Researcher: A tryptophan on a surface loop marks the site on our target, an alpha-L-arabinofuranosidase B (ABFB) domain-containing protein from Actinomycetes. The binder is a nanobody, numbered sequentially rather than by an antibody scheme.

The target sequence is: MSPLRDSQFRIVPGLANSSGYVSFESVNYPGYYLRHYAYDGQLAANDGTATFAADATFKQVAGLADSSWVSFQSYNYPTRYLRHYDYLLRIDPISTATEKADATFRITS

The starting nanobody is: EVQLVESGGGLVKPGGSLRLSCAASGFTFPDYIMAWFRQAPGKEREFVSAISSSGGTPYARSVKGRFTISRDNAKNSLYLQMNSLRAEDTAVYYCAARRGIFMSYSPLGYDYWGQGTLVTVSS

This is the structural model for those sequences.
Amino acid sequence: MSPLRDSQFRIVPGLANSSGYVSFESVNYPGYYLRHYAYDGQLAANDGTATFAADATFKQVAGLADSSWVSFQSYNYPTRYLRHYDYLLRIDPISTATEKADATFRITS
Amino acid sequence: EVQLVESGGGLVKPGGSLRLSCAASGFTFPDYIMAWFRQAPGKEREFVSAISSSGGTPYARSVKGRFTISRDNAKNSLYLQMNSLRAEDTAVYYCAARRGIFMSYSPLGYDYWGQGTLVTVSS
Repeated sequence: MSPLRDSQFRIVPGLANSSGYVSFESVNYPGYYLRHYAYDGQLAANDGTATFAADATFKQVAGLADSSWVSFQSYNYPTRYLRHYDYLLRIDPISTATEKADATFRITS
Repeated sequence: EVQLVESGGGLVKPGGSLRLSCAASGFTFPDYIMAWFRQAPGKEREFVSAISSSGGTPYARSVKGRFTISRDNAKNSLYLQMNSLRAEDTAVYYCAARRGIFMSYSPLGYDYWGQGTLVTVSS
């Protein structure tokens, strides 16, 4: 099974900024985090660099499709949000109703 | 082979009630987030409600207070009790499933889908 299809994450304090920010650590691959790279989402090992930390850090904000849910704004590309795209994750600017739904999540437990 | 089969749709007058069911097979049902989406003619499929493996039950604002999602893990079944139905609730209702802790507002966040059951609310 490819790591890119792993959907089991836990929420941890943001690698670049722990106050008000989060990162997504893989449950199945401890030490691996969701990060953006050329705007695509990938699961990669934390290499300890500031660039990796920034790419893997997101601000939790009110959900773009429903404010009682959440969306995740990129820390270092703040005009972009984490969203579903072709059954993968990436960061994009969000404007249409479909894009807002694709960028809106609820975390259980 | 995963199957989700919806039932319980039909014609109902405004203010009426319906109960939808979704029978699931082919996966470990208790481990999955289950959700209802709906699609009115000419519109995008939209989120209605979800229920997590741990029991969280968010609802779309348009249905909150009127619809109740539930599950019976012993019967591998998902339910949607729809009360105080309105004309704008007319749609095909779809059962959906995904594993993990992230519920998605987007249909793209769900791995498995039923074929849908039609609900018509009309005088």

Modeller: That tryptophan is Trp69, and the binder's framework, CDR2 and CDR3 all meet it. Every structure and outcome here is computed, and none is measured experimentally.

Researcher: What does L108I, in the binder's CDR3, do?

Modeller: It is predicted to impair binding relative to the start. Leu108 rests against target His84 and Tyr87. The isoleucine mutant cannot be placed reliably, so there are no new contacts to interpret.

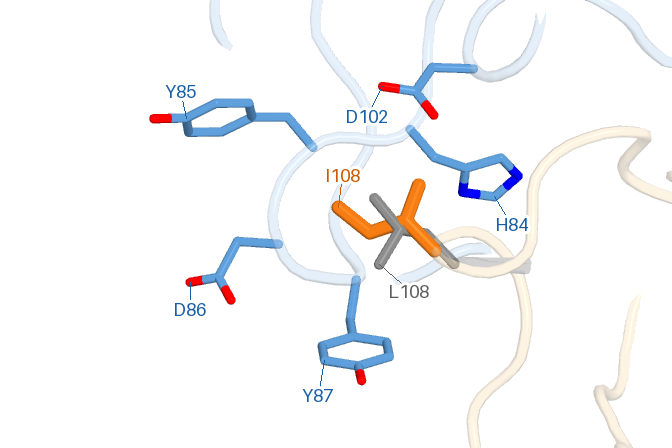
L108I near target His84 and Tyr87, with the old side chain gray, the new one orange and target residues blue. Dashes in these pictures mark polar contacts in a single prediction; the discussion ignores those that don't recur across predictions.

Researcher: And L108R?

Modeller: The predicted effect is strongly positive, and this becomes the running best. Arginine trades leucine's contacts for packing and a salt bridge with Asp102, on a target helix. Pairing with that acid probably offers more than covering the nearby rings.

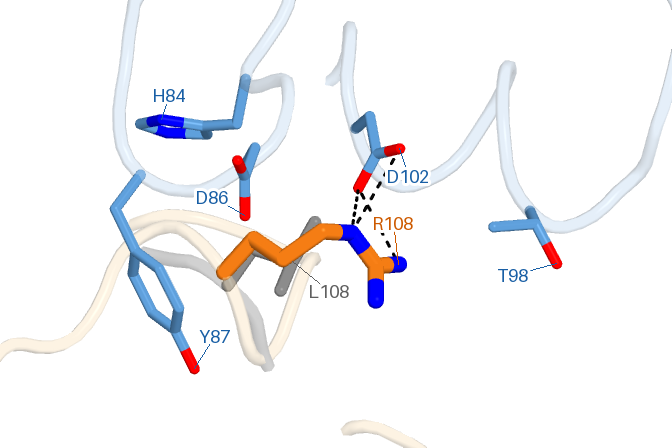
L108R with target His84, Tyr87 and Asp102.

Researcher: What follows from R108Y?

Modeller: It underperforms badly in silico. Tyrosine lies against target His84, Asp86 and Tyr87, and binder Ser106 gains contact with His84, but these apparently cannot replace the bridge to Asp102.

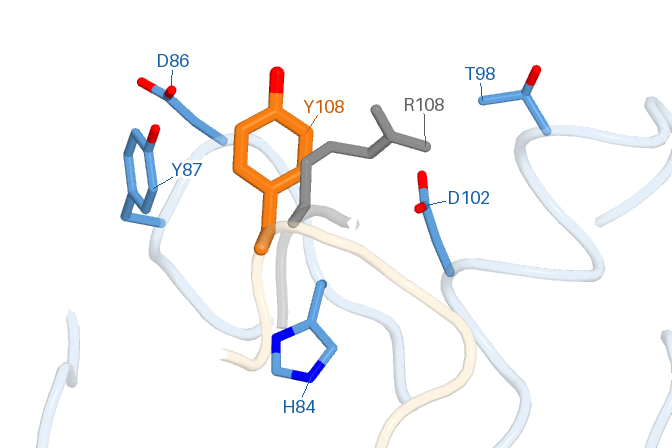
R108Y with target His84, Asp86, Tyr87 and Asp102.

Researcher: How about P58A, in CDR2?

Modeller: It is predicted to improve binding and joins L108R in the running best. Alanine touches target Trp69 and Arg106, as proline does, while binder Asp111 loses a salt bridge to target Arg5. The contacts don't explain the gain, though removing proline's backbone constraint may help.

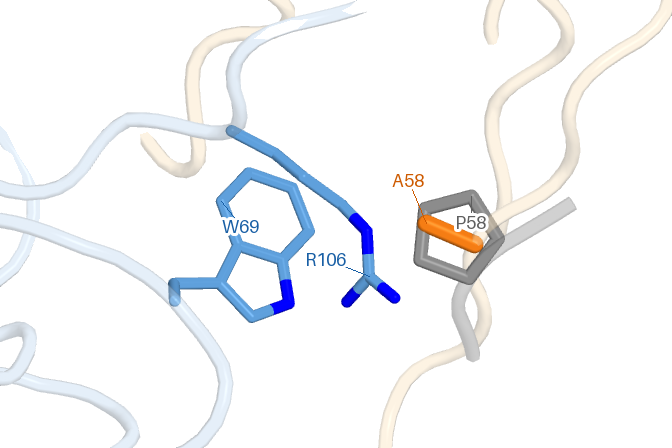
P58A beside target Trp69 and Arg106.

Researcher: With Ala58 in place, how does R108Y fare?

Modeller: It is expected to be a weaker binder than the running best. Tyrosine again exchanges target Asp102 for His84, Asp86 and Tyr87. Nearby contacts rearrange, and a new hydrogen bond from binder Tyr105 to target Asp66 seems insufficient compensation.

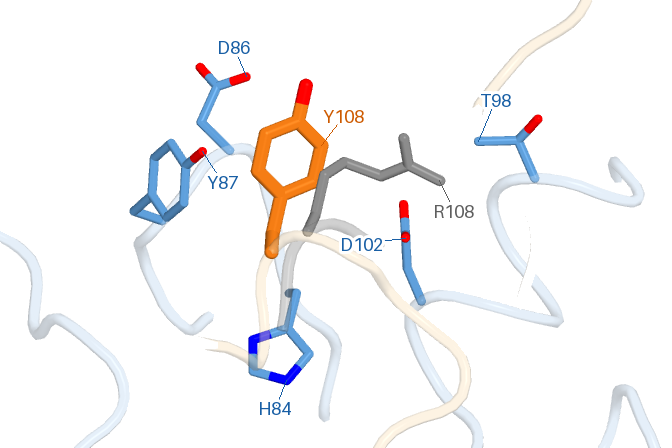
R108Y with target Asp102 and the His84, Asp86 and Tyr87 patch.

Researcher: What about Y105R, in CDR3?

Modeller: The predicted effect is strongly negative. Tyr105 nestles among target Ala65, Asp66, Trp69, Ala101 and Thr104. Arginine keeps the backbone hydrogen bond to Thr104 and adds a salt bridge to Asp66, but loses Ala65, and the flanking binder serines lose some packing. The ring's shape probably matters more here than charge pairing.

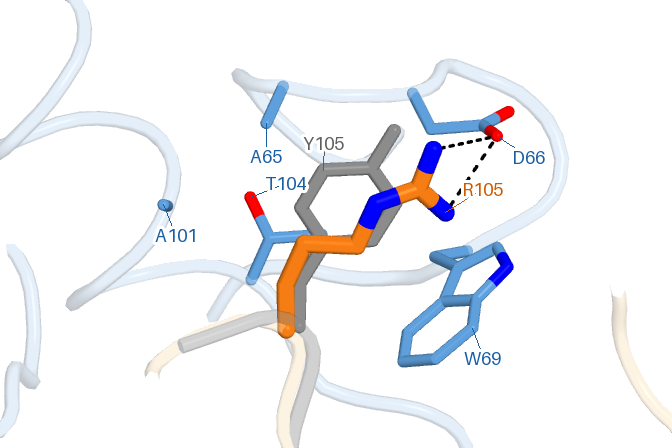
Y105R among target Ala65, Asp66, Trp69, Ala101 and Thr104.

Researcher: Back in CDR2, what does A58W do?

Modeller: It is predicted to impair binding severely. Tryptophan keeps target Arg106 and reaches Thr108, but gives up Trp69. Elsewhere, the bridge to target Arg5 returns and binder Ser104 loses packing with target His84. The large ring may not fit where alanine sits.

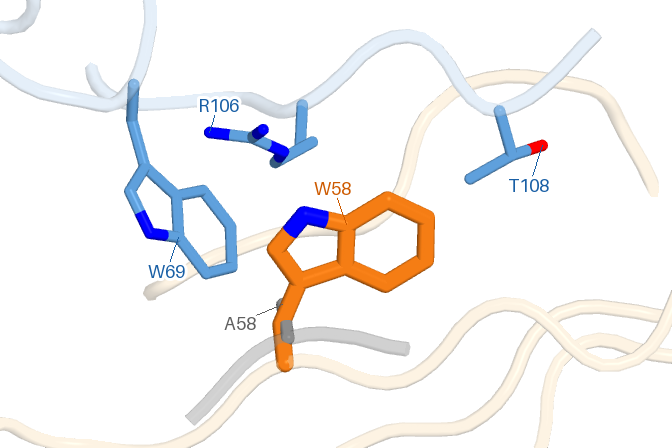
A58W with target Trp69, Arg106 and Thr108.

Researcher: And F102L, in CDR3?

Modeller: This mutant outperforms the running best in silico and replaces it. Phenylalanine touches target Ile11, Phe24, Phe72, Phe105 and Ile107, whereas leucine keeps only the strand residues Phe105 and Ile107. Contacts alone don't account for the gain, but a smaller hydrophobic group may settle in with less strain.

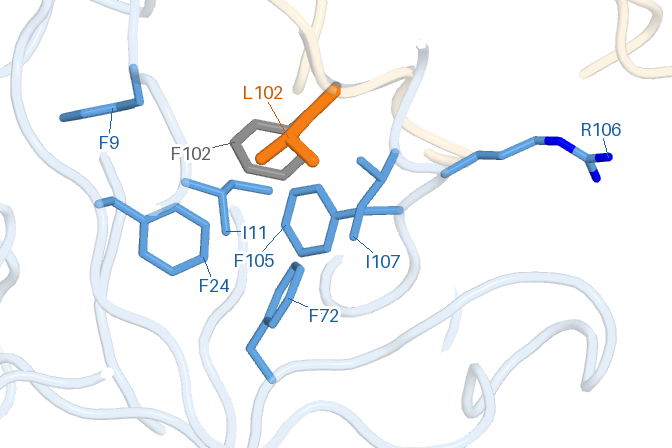
F102L among target Ile11, Phe24, Phe72, Phe105 and Ile107.

Researcher: What happens with S104T, in the same loop?

Modeller: The predicted effect is negative. Threonine touches target His84 and Phe105 but lacks serine's hydrogen bond to His84, and binder Arg108 loses packing against target Asp102. The added methyl may turn the hydroxyl away from its partner.

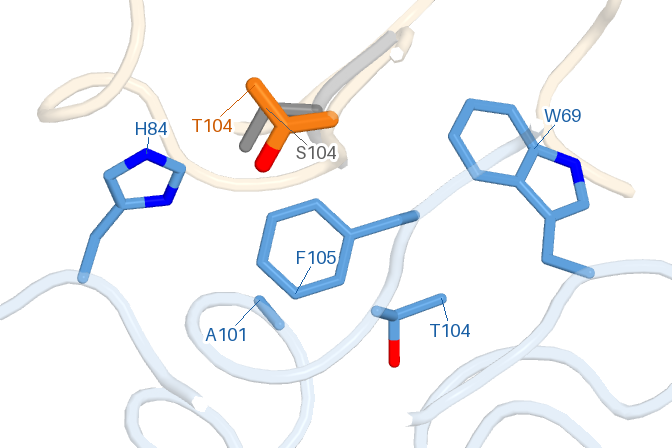
S104T beside target His84 and Phe105.

Researcher: And its neighbour, with M103L?

Modeller: That is expected to be a much weaker binder. Both residues contact target Trp69, Arg106 and Thr108 and bond backbone to backbone with Arg106. Binder Ser106 loses touch with target Ala101, but the contacts explain little. Unbranched, flexible methionine may follow this surface more closely.

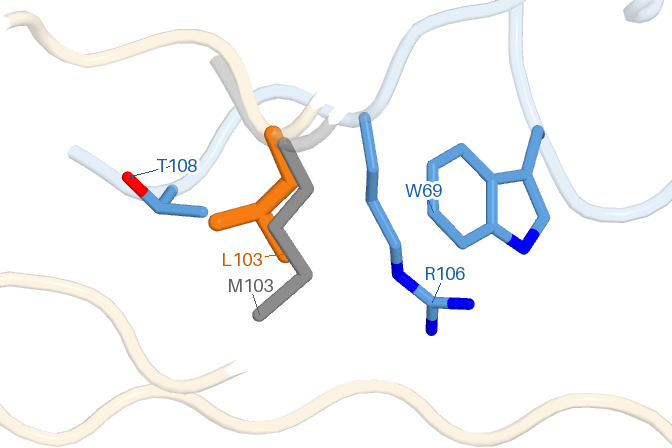
M103L against target Trp69, Arg106 and Thr108.

Researcher: How does S52Q, in CDR2, compare?

Modeller: It underperforms in silico. Serine and glutamine both sit against target Thr108, so the contacts offer no reason. The longer chain may be harder to accommodate.

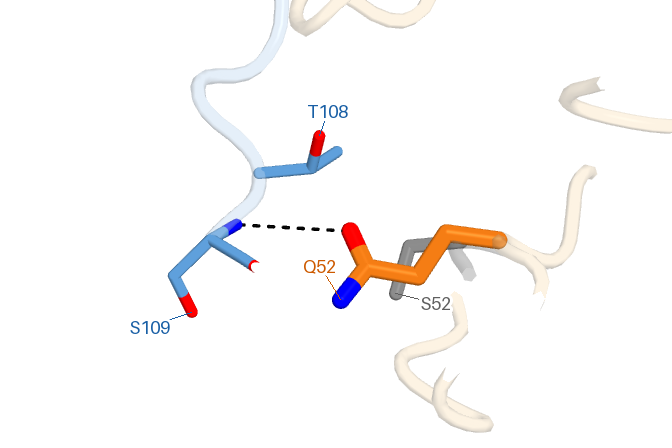
S52Q near target Thr108 and Ser109.

Researcher: What about A58Y in that loop?

Modeller: Its predicted effect is large and negative. Alanine's contacts with target Trp69 and Arg106 vanish, and tyrosine finds no lasting partner. The binder shifts, and its framework Glu44 loses a hydrogen bond to target Thr98. As with tryptophan, bulk seems the problem.

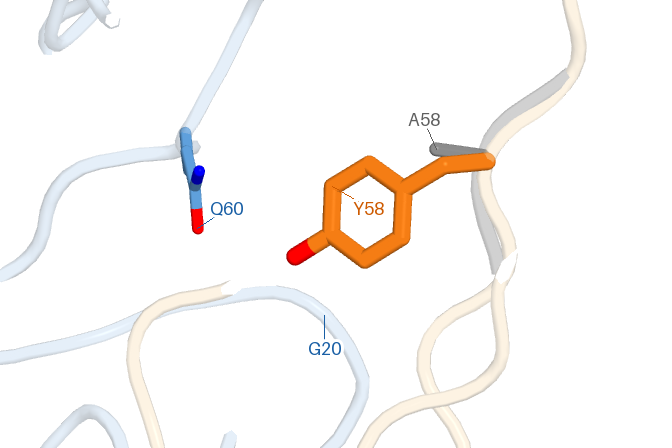
A58Y with target Gly20 and Gln60, the old binder overlaid on the new pose.

Researcher: In CDR3, what does R108T do?

Modeller: It is predicted to impair binding greatly. Short, neutral threonine only grazes target His84, Tyr87 and Asp102, and cannot form arginine's salt bridge. Polarity alone appears insufficient.

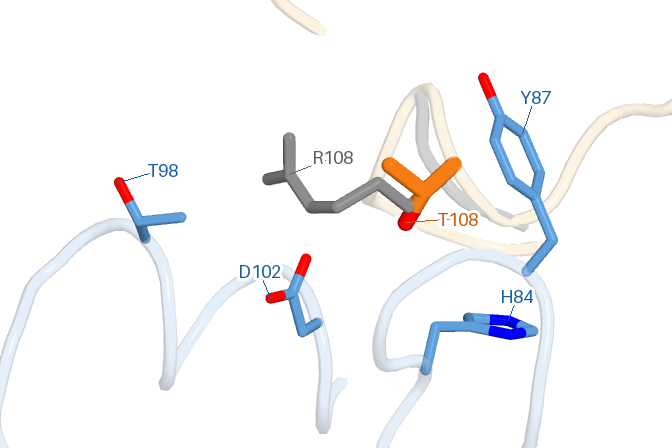
R108T with target His84, Tyr87 and Asp102.

Researcher: And S52Y, in CDR2?

Modeller: It underperforms by a wide margin in silico. Tyrosine keeps the contact with target Thr108 and adds a hydrogen bond to the backbone of target Arg106. However, the binder moves, and its Ile101 loses hydrogen bonding to Thr108 while its Met103 loses packing there. The ring seems to pry CDR3 away.

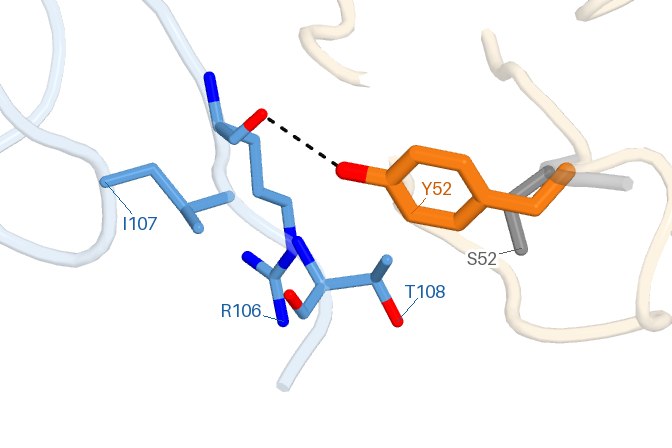
S52Y with target Arg106, Ile107 and Thr108.

Researcher: What about nearby S54R?

Modeller: The predicted effect is neutral, so the running best keeps serine. Arginine rests on target Ser109, which serine hardly reaches. That residue ends the chain and may be too mobile to offer much.

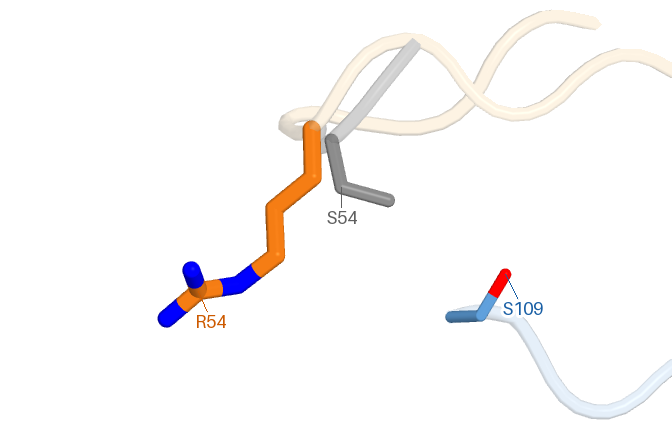
S54R beside target Ser109.

Researcher: How does R108F, in CDR3, fare?

Modeller: A far weaker binder is expected. Like tyrosine, phenylalanine lies against target His84, Asp86 and Tyr87 and forfeits the Asp102 bridge. Binder Ser104 and Ser106 also lose some packing. This again suggests a need for positive charge.

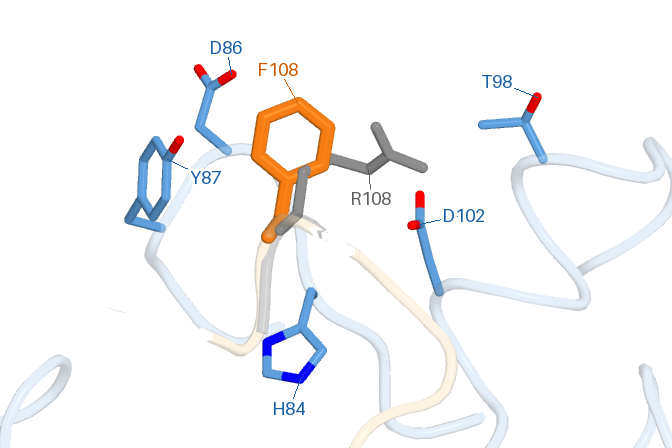
R108F with target His84, Asp86, Tyr87 and Asp102.

Researcher: And Y105I, in the same loop?

Modeller: It is predicted to impair binding sharply. Tyrosine spans the target surface from Trp69 to Ala101, whereas this mutant has no dependable placement to compare. A shorter, branched side chain plausibly cannot fill the ring's space.

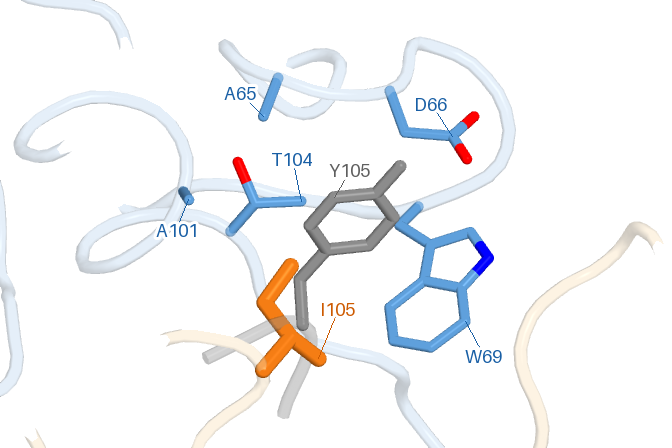
Y105I among target Ala65, Asp66, Trp69, Ala101 and Thr104.

Researcher: Which design ranks highest overall?

Modeller: The one carrying P58A, F102L and L108R. It is expected to be a far stronger binder than the start, and its interface is predicted with confidence.

Its sequence is: EVQLVESGGGLVKPGGSLRLSCAASGFTFPDYIMAWFRQAPGKEREFVSAISSSGGTAYARSVKGRFTISRDNAKNSLYLQMNSLRAEDTAVYYCAARRGILMSYSPRGYDYWGQGTLVTVSS

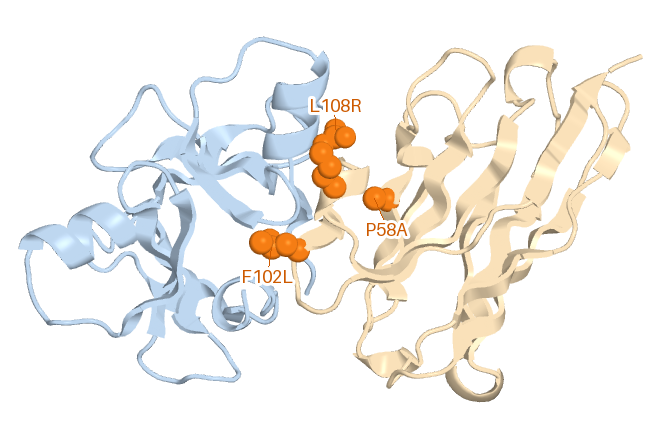
The whole final complex, with the target pale blue, the binder pale orange and side chains that differ from the start as orange spheres.

Researcher: So what does this target want from a binder?

Modeller: The predictions favor an interface carried by CDR3, with the backbones of binder Ile101, Met103 and Tyr105 bonded to those of target Thr108, Arg106 and Thr104. Along that loop they prefer leucine to phenylalanine at 102, flexible methionine at 103, serine at 104 for target His84, tyrosine at 105 against target Trp69, and arginine at 108 for target Asp102.

In CDR2 they favor small residues, Ser52 and Ala58, while position 54 accepts serine or arginine. Framework Glu44, Phe47 and Arg61 also touch the target, though no mutant tests them. The predictions argue against bulk at binder positions 52 and 58, branching at 103 and 104, losing the ring at 105, and neutral residues at 108, even where such a mutation brings new contacts.